User: The target is a glutaredoxin-like protein.

Target sequence: MSNHVTLYTTTWCPFCQRLTKALDRTNTPYTNIDVEQDLDAAAWVESVNDGNRVVPTVKYSDGTHATNPPASEVRRKLEELSS

Starting antibody, with chains H: and L: each numbered sequentially: VH: EVQLVQSGAEVKKPGESLKISCKGSGYTSPYSSTGWVRQMPGEGLEWLGIIFFEIEFIKYSPSFQGQVTISVDKSINTAYLHWSSLKASDTAMYFCARLRQPSPGMPGYNFGLLPWGQGTLVTVSS VL: EIQMTQSPSTLSASVGDRVTITCRASQSIYNDLAWYQQKPGKAPKLLIYKASTLESGVPSRFSASGSGTEFTLTISGLQPDDFATYYCQQSYKGEYAFGQGTKVEIK

The two are predicted to dock like this:
Amino acid sequence: MSNHVTLYTTTWCPFCQRLTKALDRTNTPYTNIDVEQDLDAAAWVESVNDGNRVVPTVKYSDGTHATNPPASEVRRKLEELSS
Amino acid sequence: EVQLVQSGAEVKKPGESLKISCKGSGYTSPYSSTGWVRQMPGEGLEWLGIIFFEIEFIKYSPSFQGQVTISVDKSINTAYLHWSSLKASDTAMYFCARLRQPSPGMPGYNFGLLPWGQGTLVTVSS
Amino acid sequence: EIQMTQSPSTLSASVGDRVTITCRASQSIYNDLAWYQQKPGKAPKLLIYKASTLESGVPSRFSASGSGTEFTLTISGLQPDDFATYYCQQSYKGEYAFGQGTKVEIK
Repeated sequence: MSNHVTLYTTTWCPFCQRLTKALDRTNTPYTNIDVEQDLDAAAWVESVNDGNRVVPTVKYSDGTHATNPPASEVRRKLEELSS
Repeated sequence: EVQLVQSGAEVKKPGESLKISCKGSGYTSPYSSTGWVRQMPGEGLEWLGIIFFEIEFIKYSPSFQGQVTISVDKSINTAYLHWSSLKASDTAMYFCARLRQPSPGMPGYNFGLLPWGQGTLVTVSS
Repeated sequence: EIQMTQSPSTLSASVGDRVTITCRASQSIYNDLAWYQQKPGKAPKLLIYKASTLESGVPSRFSASGSGTEFTLTISGLQPDDFATYYCQQSYKGEYAFGQGTKVEIK
């Protein structure tokens, strides 16, 4: 089953927890990657954030990304990608 | 340019409470933060913890958990370090600093600390 | 909790010398390492971030390298203004612990 939304997170980050809680409440599907356990993920996050390991960062199946987006933006993008 | 201005030097007795402040000039971003650093007389720098303003998230150094309270008043762009009951061993210089931002709208987590406040000397003696 | 160990604690040197300070982390911190210079009574000054990137306005005689667990700061051609205490700081996992410092003194 394809997943349109990948979240790059850490376990300690409160912005990550805020986003995942909001997405979980609406049953929004996503894959979660912990950048502290995945060097390639950390490098990609840095590459799209001016060398800064910013979390949460979201990658979409169309190759676009967003840094610390609100859950409403993620849901809107997912609807766009699912149609 | 953001500047951090700390409250003035304090002379206190053991058991007294104290709250020192760190005021930022200019407008805060959603990613604005303030960390606190202690330097005891003749000693090195010690990380106390950090607060992220928008979400009011605080992460203390494990060594200082429960010893101090970090807080923020977002309306006046000011972070605080608070002791409910000072000890002589709290005598130190206290600095505030902000995580350096790589650009105006982007947070910095691994770009070091810049800017720094000028320091607040706290002296606790009987 | 990630511990940072600097060596040496004190270093005596002359103007013109090349000096090297080492910082070791108790676990990998990738390149999440900064270096600061501090003079008595002053706030620390950021020199290097991301292990090797020189902050704007810092003289080119300062350089740094390393990744993972071992990091170095090098001053090539020490100047009178460089006699100070130097600190490393890790910024991994939302922890911002400092090394214990290295005092660079005039010989």

Reply: All structures and outcomes here are model predictions, not experimental measurements.

User: What happens with L:tyrosine 30 to leucine and L:lysine 93 to glycine? The tyrosine touches the target's Leu39 and Arg53, the lysine its Glu36.

Reply: The pair is predicted to improve binding and becomes the reference. L:Leu30 keeps only Arg53, while the L:Gly93 backbone hydrogen-bonds to Glu36. That bond may outweigh the lost packing, though neither substitution is tested alone.

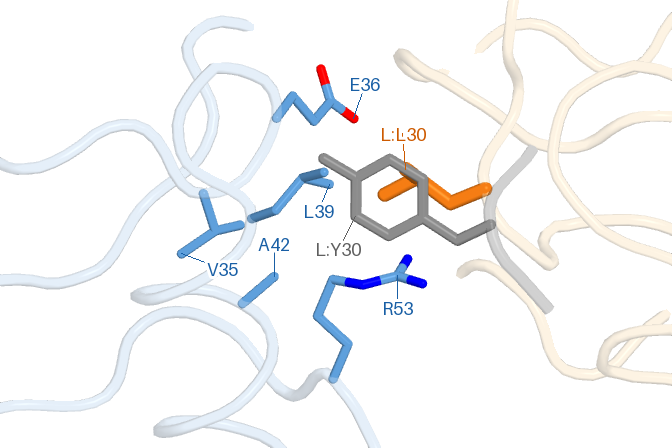
L:tyrosine 30 to leucine near Leu39 and Arg53, with the old side chain gray, the new orange and the target blue. Only one of the repeated predictions is pictured each time, with dashes for its possible hydrogen bonds; some don't hold up in repeat predictions, and the text doesn't count them.

User: Next come H:tyrosine 31 to aspartate, H:asparagine 110 to aspartate, H:phenylalanine 111 to tyrosine and L:leucine 30 to proline. H:Tyr31 touches Phe15 and hydrogen-bonds to Asn68, H:Phe111 meets Asn52, and the others border Arg53.

Reply: This variant ranks worse. H:Asp110 forms a salt bridge with Arg53 and H:Tyr111 bonds to its backbone, but hydrogen bonds to Asn68, Asn52 and Glu36 disappear. Like charges also approach each other, probably offsetting the gains.

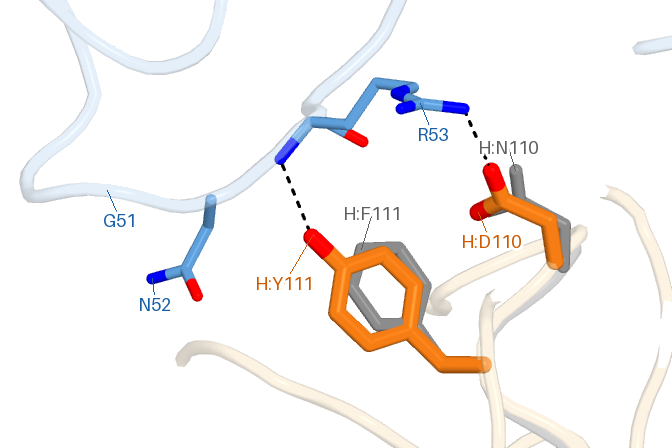
H:phenylalanine 111 to tyrosine and H:asparagine 110 to aspartate, overlaid near Asn52 and Arg53.

User: What about H:tyrosine 31 to leucine, H:phenylalanine 52 to tryptophan, H:isoleucine 55 to tyrosine and L:glycine 93 to tyrosine? H:Phe52 covers Trp12, Pro14 and Phe15; H:Ile55 covers Pro14, Phe15 and Arg18.

Reply: The set is computed to be unfavorable. H:Trp52 keeps its partners, but H:Tyr55 reaches only Arg18 and H:Leu31 loses Asn68. Thinner coverage of the nonpolar Pro14 and Phe15 may contribute.

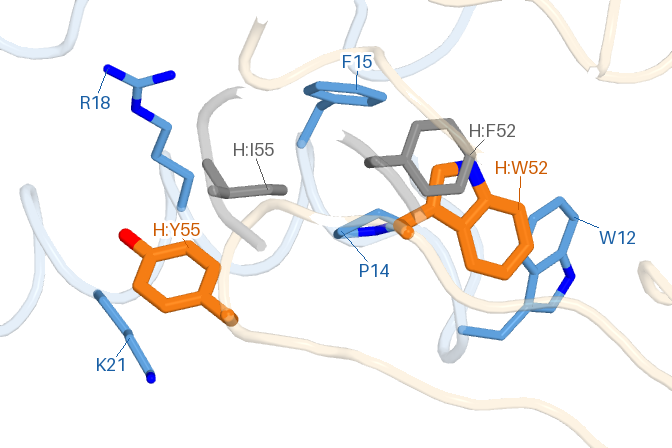
H:phenylalanine 52 to tryptophan and H:isoleucine 55 to tyrosine near Pro14, Phe15 and Arg18.

User: And H:isoleucine 55 to lysine, H:methionine 106 to asparagine, H:proline 107 to methionine and H:asparagine 110 to aspartate? H:Met106 touches Thr67, and H:Pro107 lies against Phe15 and Val54.

Reply: They are predicted to impair binding severely, leaving no reliable placement for the antibody. Lysine's charge plausibly suits neither the nonpolar patch nor the positive Arg18.

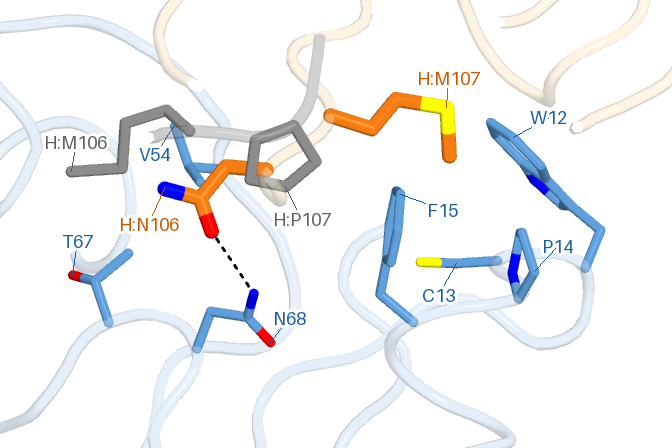
H:proline 107 to methionine and H:methionine 106 to asparagine near Phe15, Val54 and Thr67.

User: Take H:phenylalanine 57 to leucine, L:asparagine 31 to glutamine, L:glycine 93 to valine and L:glycine 94 to tryptophan. H:Phe57 touches Pro14, L:Asn31 hydrogen-bonds to Arg53, and L:Gly94 grazes Trp12.

Reply: Weaker binding is predicted. The antibody shifts, with H:Leu57 and L:Trp94 against Trp12, while L:Gln31 lets go of Arg53. H:Phe52 slips off Pro14 and Phe15, which may cost more than the new packing returns.

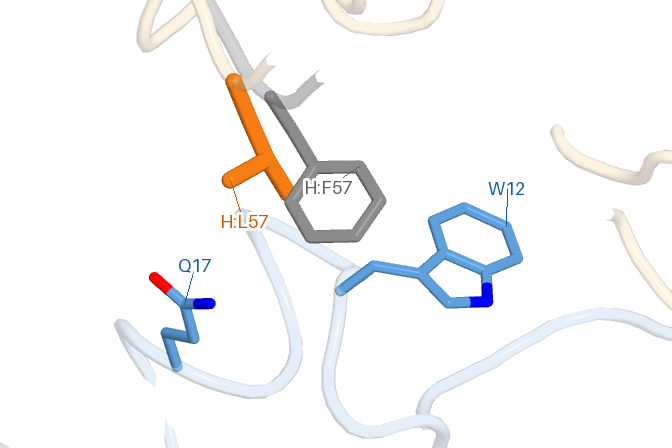
H:phenylalanine 57 to leucine, overlaid near Trp12 and Gln17.

User: How about H:tyrosine 31 to arginine, H:phenylalanine 57 to valine, L:glycine 94 to leucine and L:tyrosine 96 to tryptophan? Both light-chain residues sit at the edge of Trp12.

Reply: The result ranks far worse, and its position on the target is uncertain. Removing the rings beside Pro14 and Phe15 while adding bulk near Trp12 could spoil the fit.

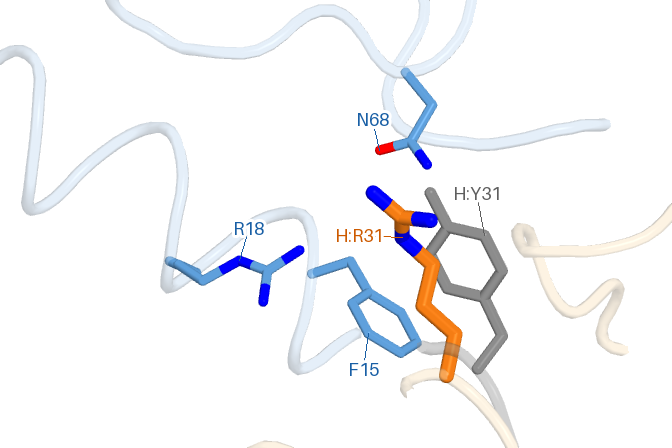
H:tyrosine 31 to arginine, laid onto the reference near Phe15, Arg18 and Asn68.

User: Consider H:phenylalanine 52 to asparagine, H:isoleucine 55 to leucine, H:phenylalanine 57 to tyrosine and L:asparagine 31 to glycine. The heavy-chain trio surrounds Pro14, and L:Asn31 holds Arg53.

Reply: This combination is predicted to be harmful. H:Leu55 and H:Tyr57 preserve their contacts, but H:Asn52 keeps only Phe15 and L:Gly31 loses Arg53. A small amide probably covers Trp12 and Pro14 poorly.

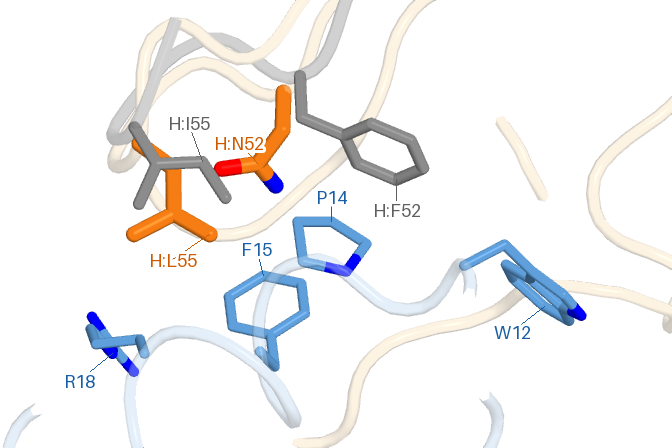
H:isoleucine 55 to leucine and H:phenylalanine 52 to asparagine near Trp12, Pro14 and Phe15.

User: What of H:phenylalanine 52 to tyrosine, H:phenylalanine 57 to tryptophan, L:tyrosine 92 to phenylalanine and L:glycine 93 to tyrosine? L:Tyr92 touches Glu36 and hydrogen-bonds to its backbone.

Reply: The variant ranks worse. L:Tyr93 gains Trp12 and a bond to Gln37, but H:Tyr52 loses Trp12. L:Phe92, lacking the hydroxyl, drops its hydrogen bond, and H:Tyr109 loses one to Val55. These losses seem to dominate.

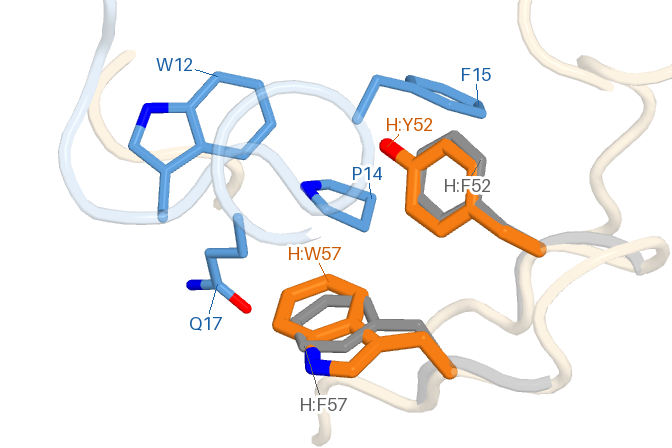
H:phenylalanine 52 to tyrosine and H:phenylalanine 57 to tryptophan near Trp12 and Pro14.

User: And L:aspartate 32 to asparagine with L:glycine 93 to lysine? The aspartate forms a salt bridge with Arg53, and the glycine bonds to Glu36.

Reply: Much weaker binding is predicted. L:Lys93 retains the backbone bond, whereas the neutral L:Asn32 scarcely reaches Arg53. The lost charge pair is the likeliest cause, although contacts with Arg18 and Asn52 also go.

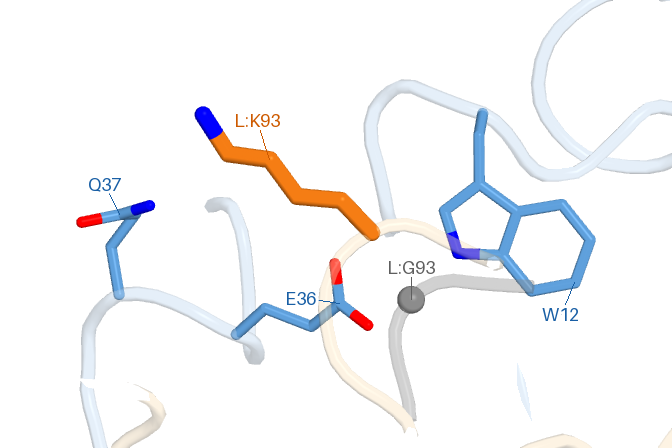
L:glycine 93 to lysine near Trp12, Glu36 and Gln37.

User: Next are H:tyrosine 31 to asparagine, H:glutamate 54 to isoleucine, H:isoleucine 55 to threonine and L:glycine 93 to tyrosine. H:Glu54 just brushes Arg18.

Reply: These are computed to be highly unfavorable, with no dependable complex. Smaller, polar side chains beside Phe15 may bury less of it, and Arg18 loses a nearby opposite charge.

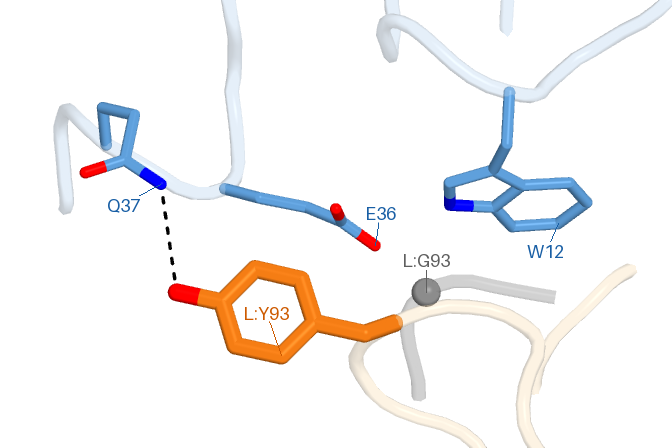
L:glycine 93 to tyrosine near Trp12, Glu36 and Gln37.

User: What about H:tyrosine 31 to serine, H:glutamate 54 to isoleucine, H:phenylalanine 57 to tyrosine and L:lysine 50 to arginine? L:Lys50 hydrogen-bonds to Asn52.

Reply: This ranks far worse, and the binding arrangement is unresolved. It shares the loss of H:Tyr31 and H:Glu54 with the previous variant, suggesting a common cause without isolating one.

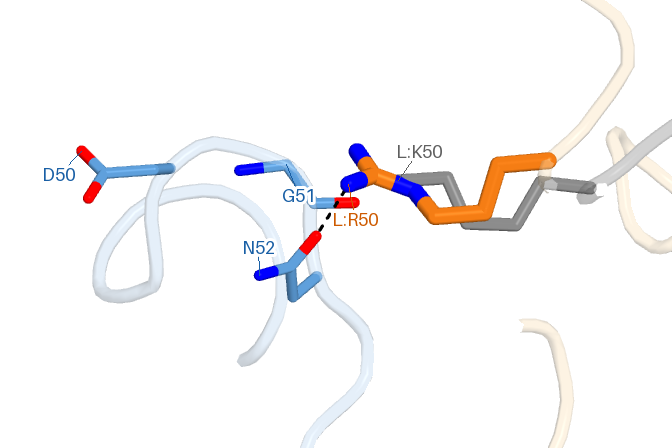
L:lysine 50 to arginine near Asp50, Gly51 and Asn52.

User: Now take H:phenylalanine 53 to proline, H:isoleucine 55 to phenylalanine, H:arginine 100 to phenylalanine and H:glycine 108 to valine. Only H:Ile55 steadily touches the target, at Pro14, Phe15 and Arg18.

Reply: The variant is predicted to bind much more tightly and becomes the reference. H:Phe55 keeps those partners, and H:Val108 meets Asn52. The antibody shifts: H:Phe57 gains Trp12, the H:Gly105 backbone bonds to Asn68, and H:Tyr109 trades its Val55 bond for a backbone pairing with Arg53. H:Tyr31 gives up Phe15 and its Asn68 bond. H:Pro53 and H:Phe100 make no lasting target contact but might reshape the loops; no substitution can be credited alone.

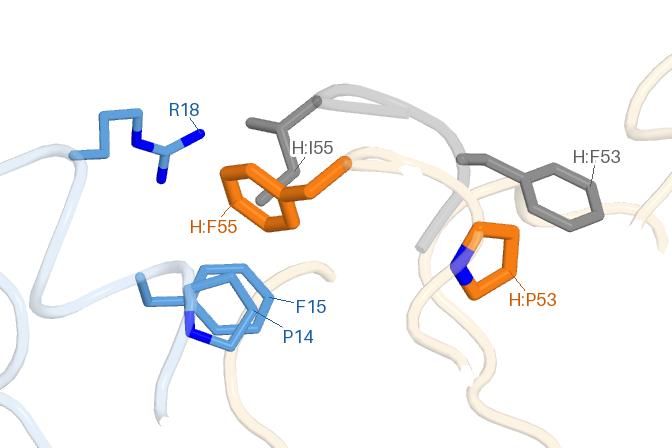
H:isoleucine 55 to phenylalanine and H:phenylalanine 53 to proline near Pro14, Phe15 and Arg18.

User: How do H:phenylalanine 57 to leucine and L:tyrosine 92 to histidine fare? H:Phe57 spans Trp12 and Pro14. L:Tyr92 now touches Glu36, Leu39, Ala42 and Arg53, hydrogen-bonding to Val35 and Arg53.

Reply: They are predicted to impair binding greatly. H:Leu57 keeps only Pro14 and L:His92 only Glu36, while H:Phe52 leaves Trp12 and Phe15. The smaller side chains probably underfill both sites.

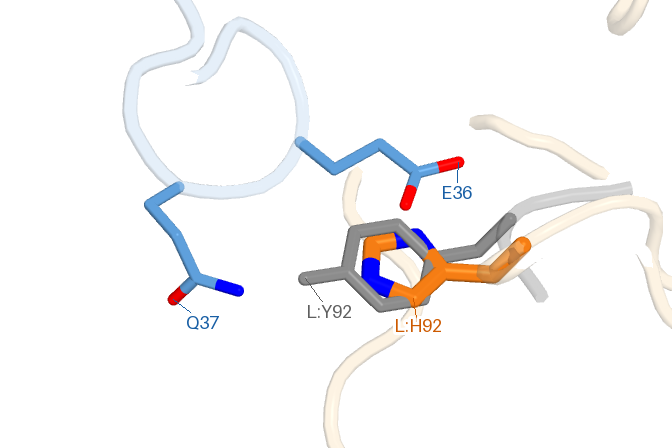
L:tyrosine 92 to histidine, overlaid near Glu36 and Gln37.

User: And H:proline 107 to tryptophan, H:asparagine 110 to serine, L:lysine 50 to aspartate and L:glycine 94 to alanine? H:Pro107 touches Phe15, H:Asn110 bonds to the Gly51 and Arg53 backbones, L:Lys50 to Asn52, and L:Gly94 to Glu36.

Reply: The set ranks far worse and yields no trustworthy structure. Shorter side chains may miss the Gly51–Arg53 loop, and tryptophan could crowd Phe15.

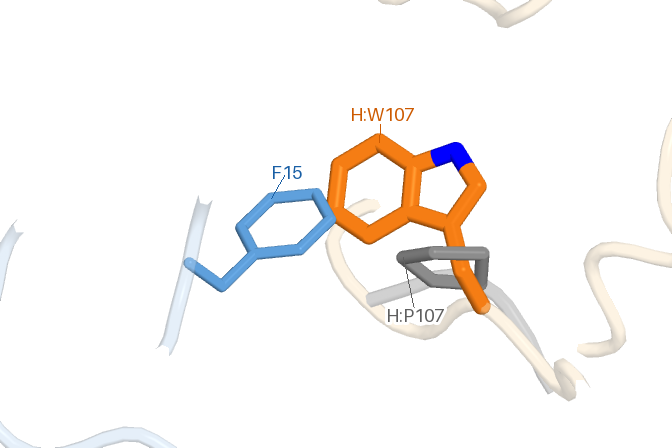
H:proline 107 to tryptophan beside Phe15.

User: What about H:tyrosine 109 to phenylalanine with H:asparagine 110 to histidine? H:Tyr109 lies against Trp12, Cys13, Arg53 and Val55, and both residues bond to Arg53's backbone.

Reply: The pair is computed to be unfavorable. H:Phe109 keeps Trp12 and Cys13 and gains Phe15, but leaves Arg53 and Val55. H:His110 only skims Arg53. The lost hydrogen bonds likely matter more than the added packing.

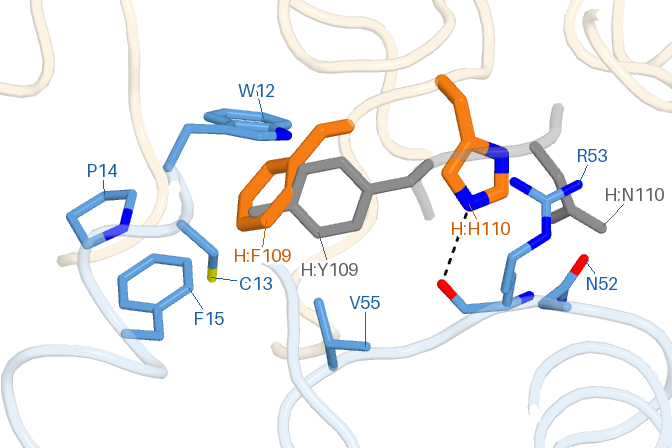
H:tyrosine 109 to phenylalanine and H:asparagine 110 to histidine near Trp12, Cys13 and Arg53.

User: Consider H:phenylalanine 57 to histidine, H:glycine 105 to lysine, H:asparagine 110 to glycine and L:leucine 30 to tyrosine. H:Gly105 bonds to Asn68, and L:Leu30 now rests against Leu39, Ala42 and Ala43.

Reply: This is predicted to be very harmful, with no settled binding position. Glycine lacks the amide that holds the target's loop, and tyrosine may fit the helix less well after the shift.

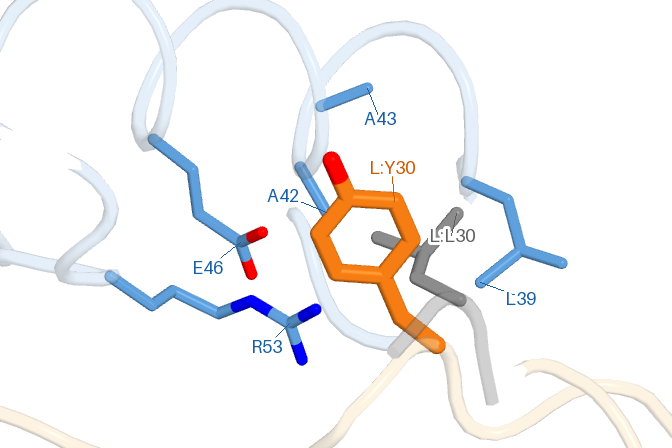
L:leucine 30 to tyrosine near Leu39, Ala42 and Ala43.

User: Which design is best overall, and what does this target want?

Reply: The best carries L:Leu30, L:Gly93, H:Pro53, H:Phe55, H:Phe100 and H:Val108. It ranks far better than the start, with a confidently modelled interface.

Its sequence: VH: EVQLVQSGAEVKKPGESLKISCKGSGYTSPYSSTGWVRQMPGEGLEWLGIIFPEFEFIKYSPSFQGQVTISVDKSINTAYLHWSSLKASDTAMYFCARLFQPSPGMPVYNFGLLPWGQGTLVTVSS VL: EIQMTQSPSTLSASVGDRVTITCRASQSILNDLAWYQQKPGKAPKLLIYKASTLESGVPSRFSASGSGTEFTLTISGLQPDDFATYYCQQSYGGEYAFGQGTKVEIK

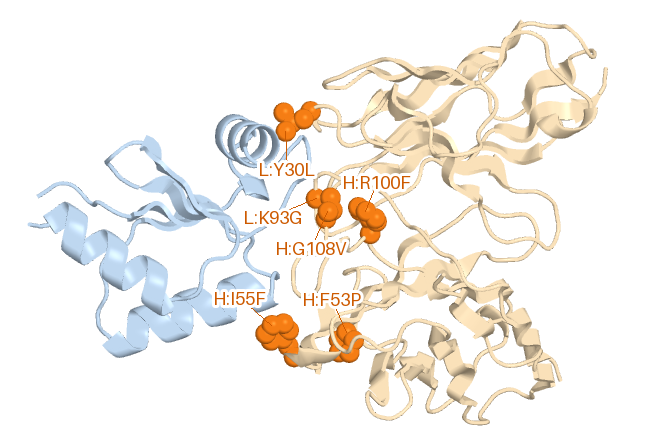
The final complex, with the target pale blue, the binder pale orange and the changed side chains as orange spheres.

The predictions favor phenylalanines at H:52, H:55 and H:57 over the target's nonpolar Trp12, Pro14 and Phe15, with H:Pro107 alongside and H:Glu54 pairing with Arg18. At the Gly51–Arg53 loop they favor hydrogen bonds from H:Tyr109, H:Asn110 and L:Lys50, plus a negative charge at L:32 for Arg53. Along the helix from Val35 to Ala43, they favor a nonpolar L:Leu30 and the ring and hydroxyl of L:Tyr92.

Because substitutions always come in groups, individual roles remain inferences. The predictions argue against small or polar replacements over the nonpolar patch, neutralizing L:Asp32, adding bulk at L:93 or L:94, and trading the loop's hydrogen bonds for extra packing.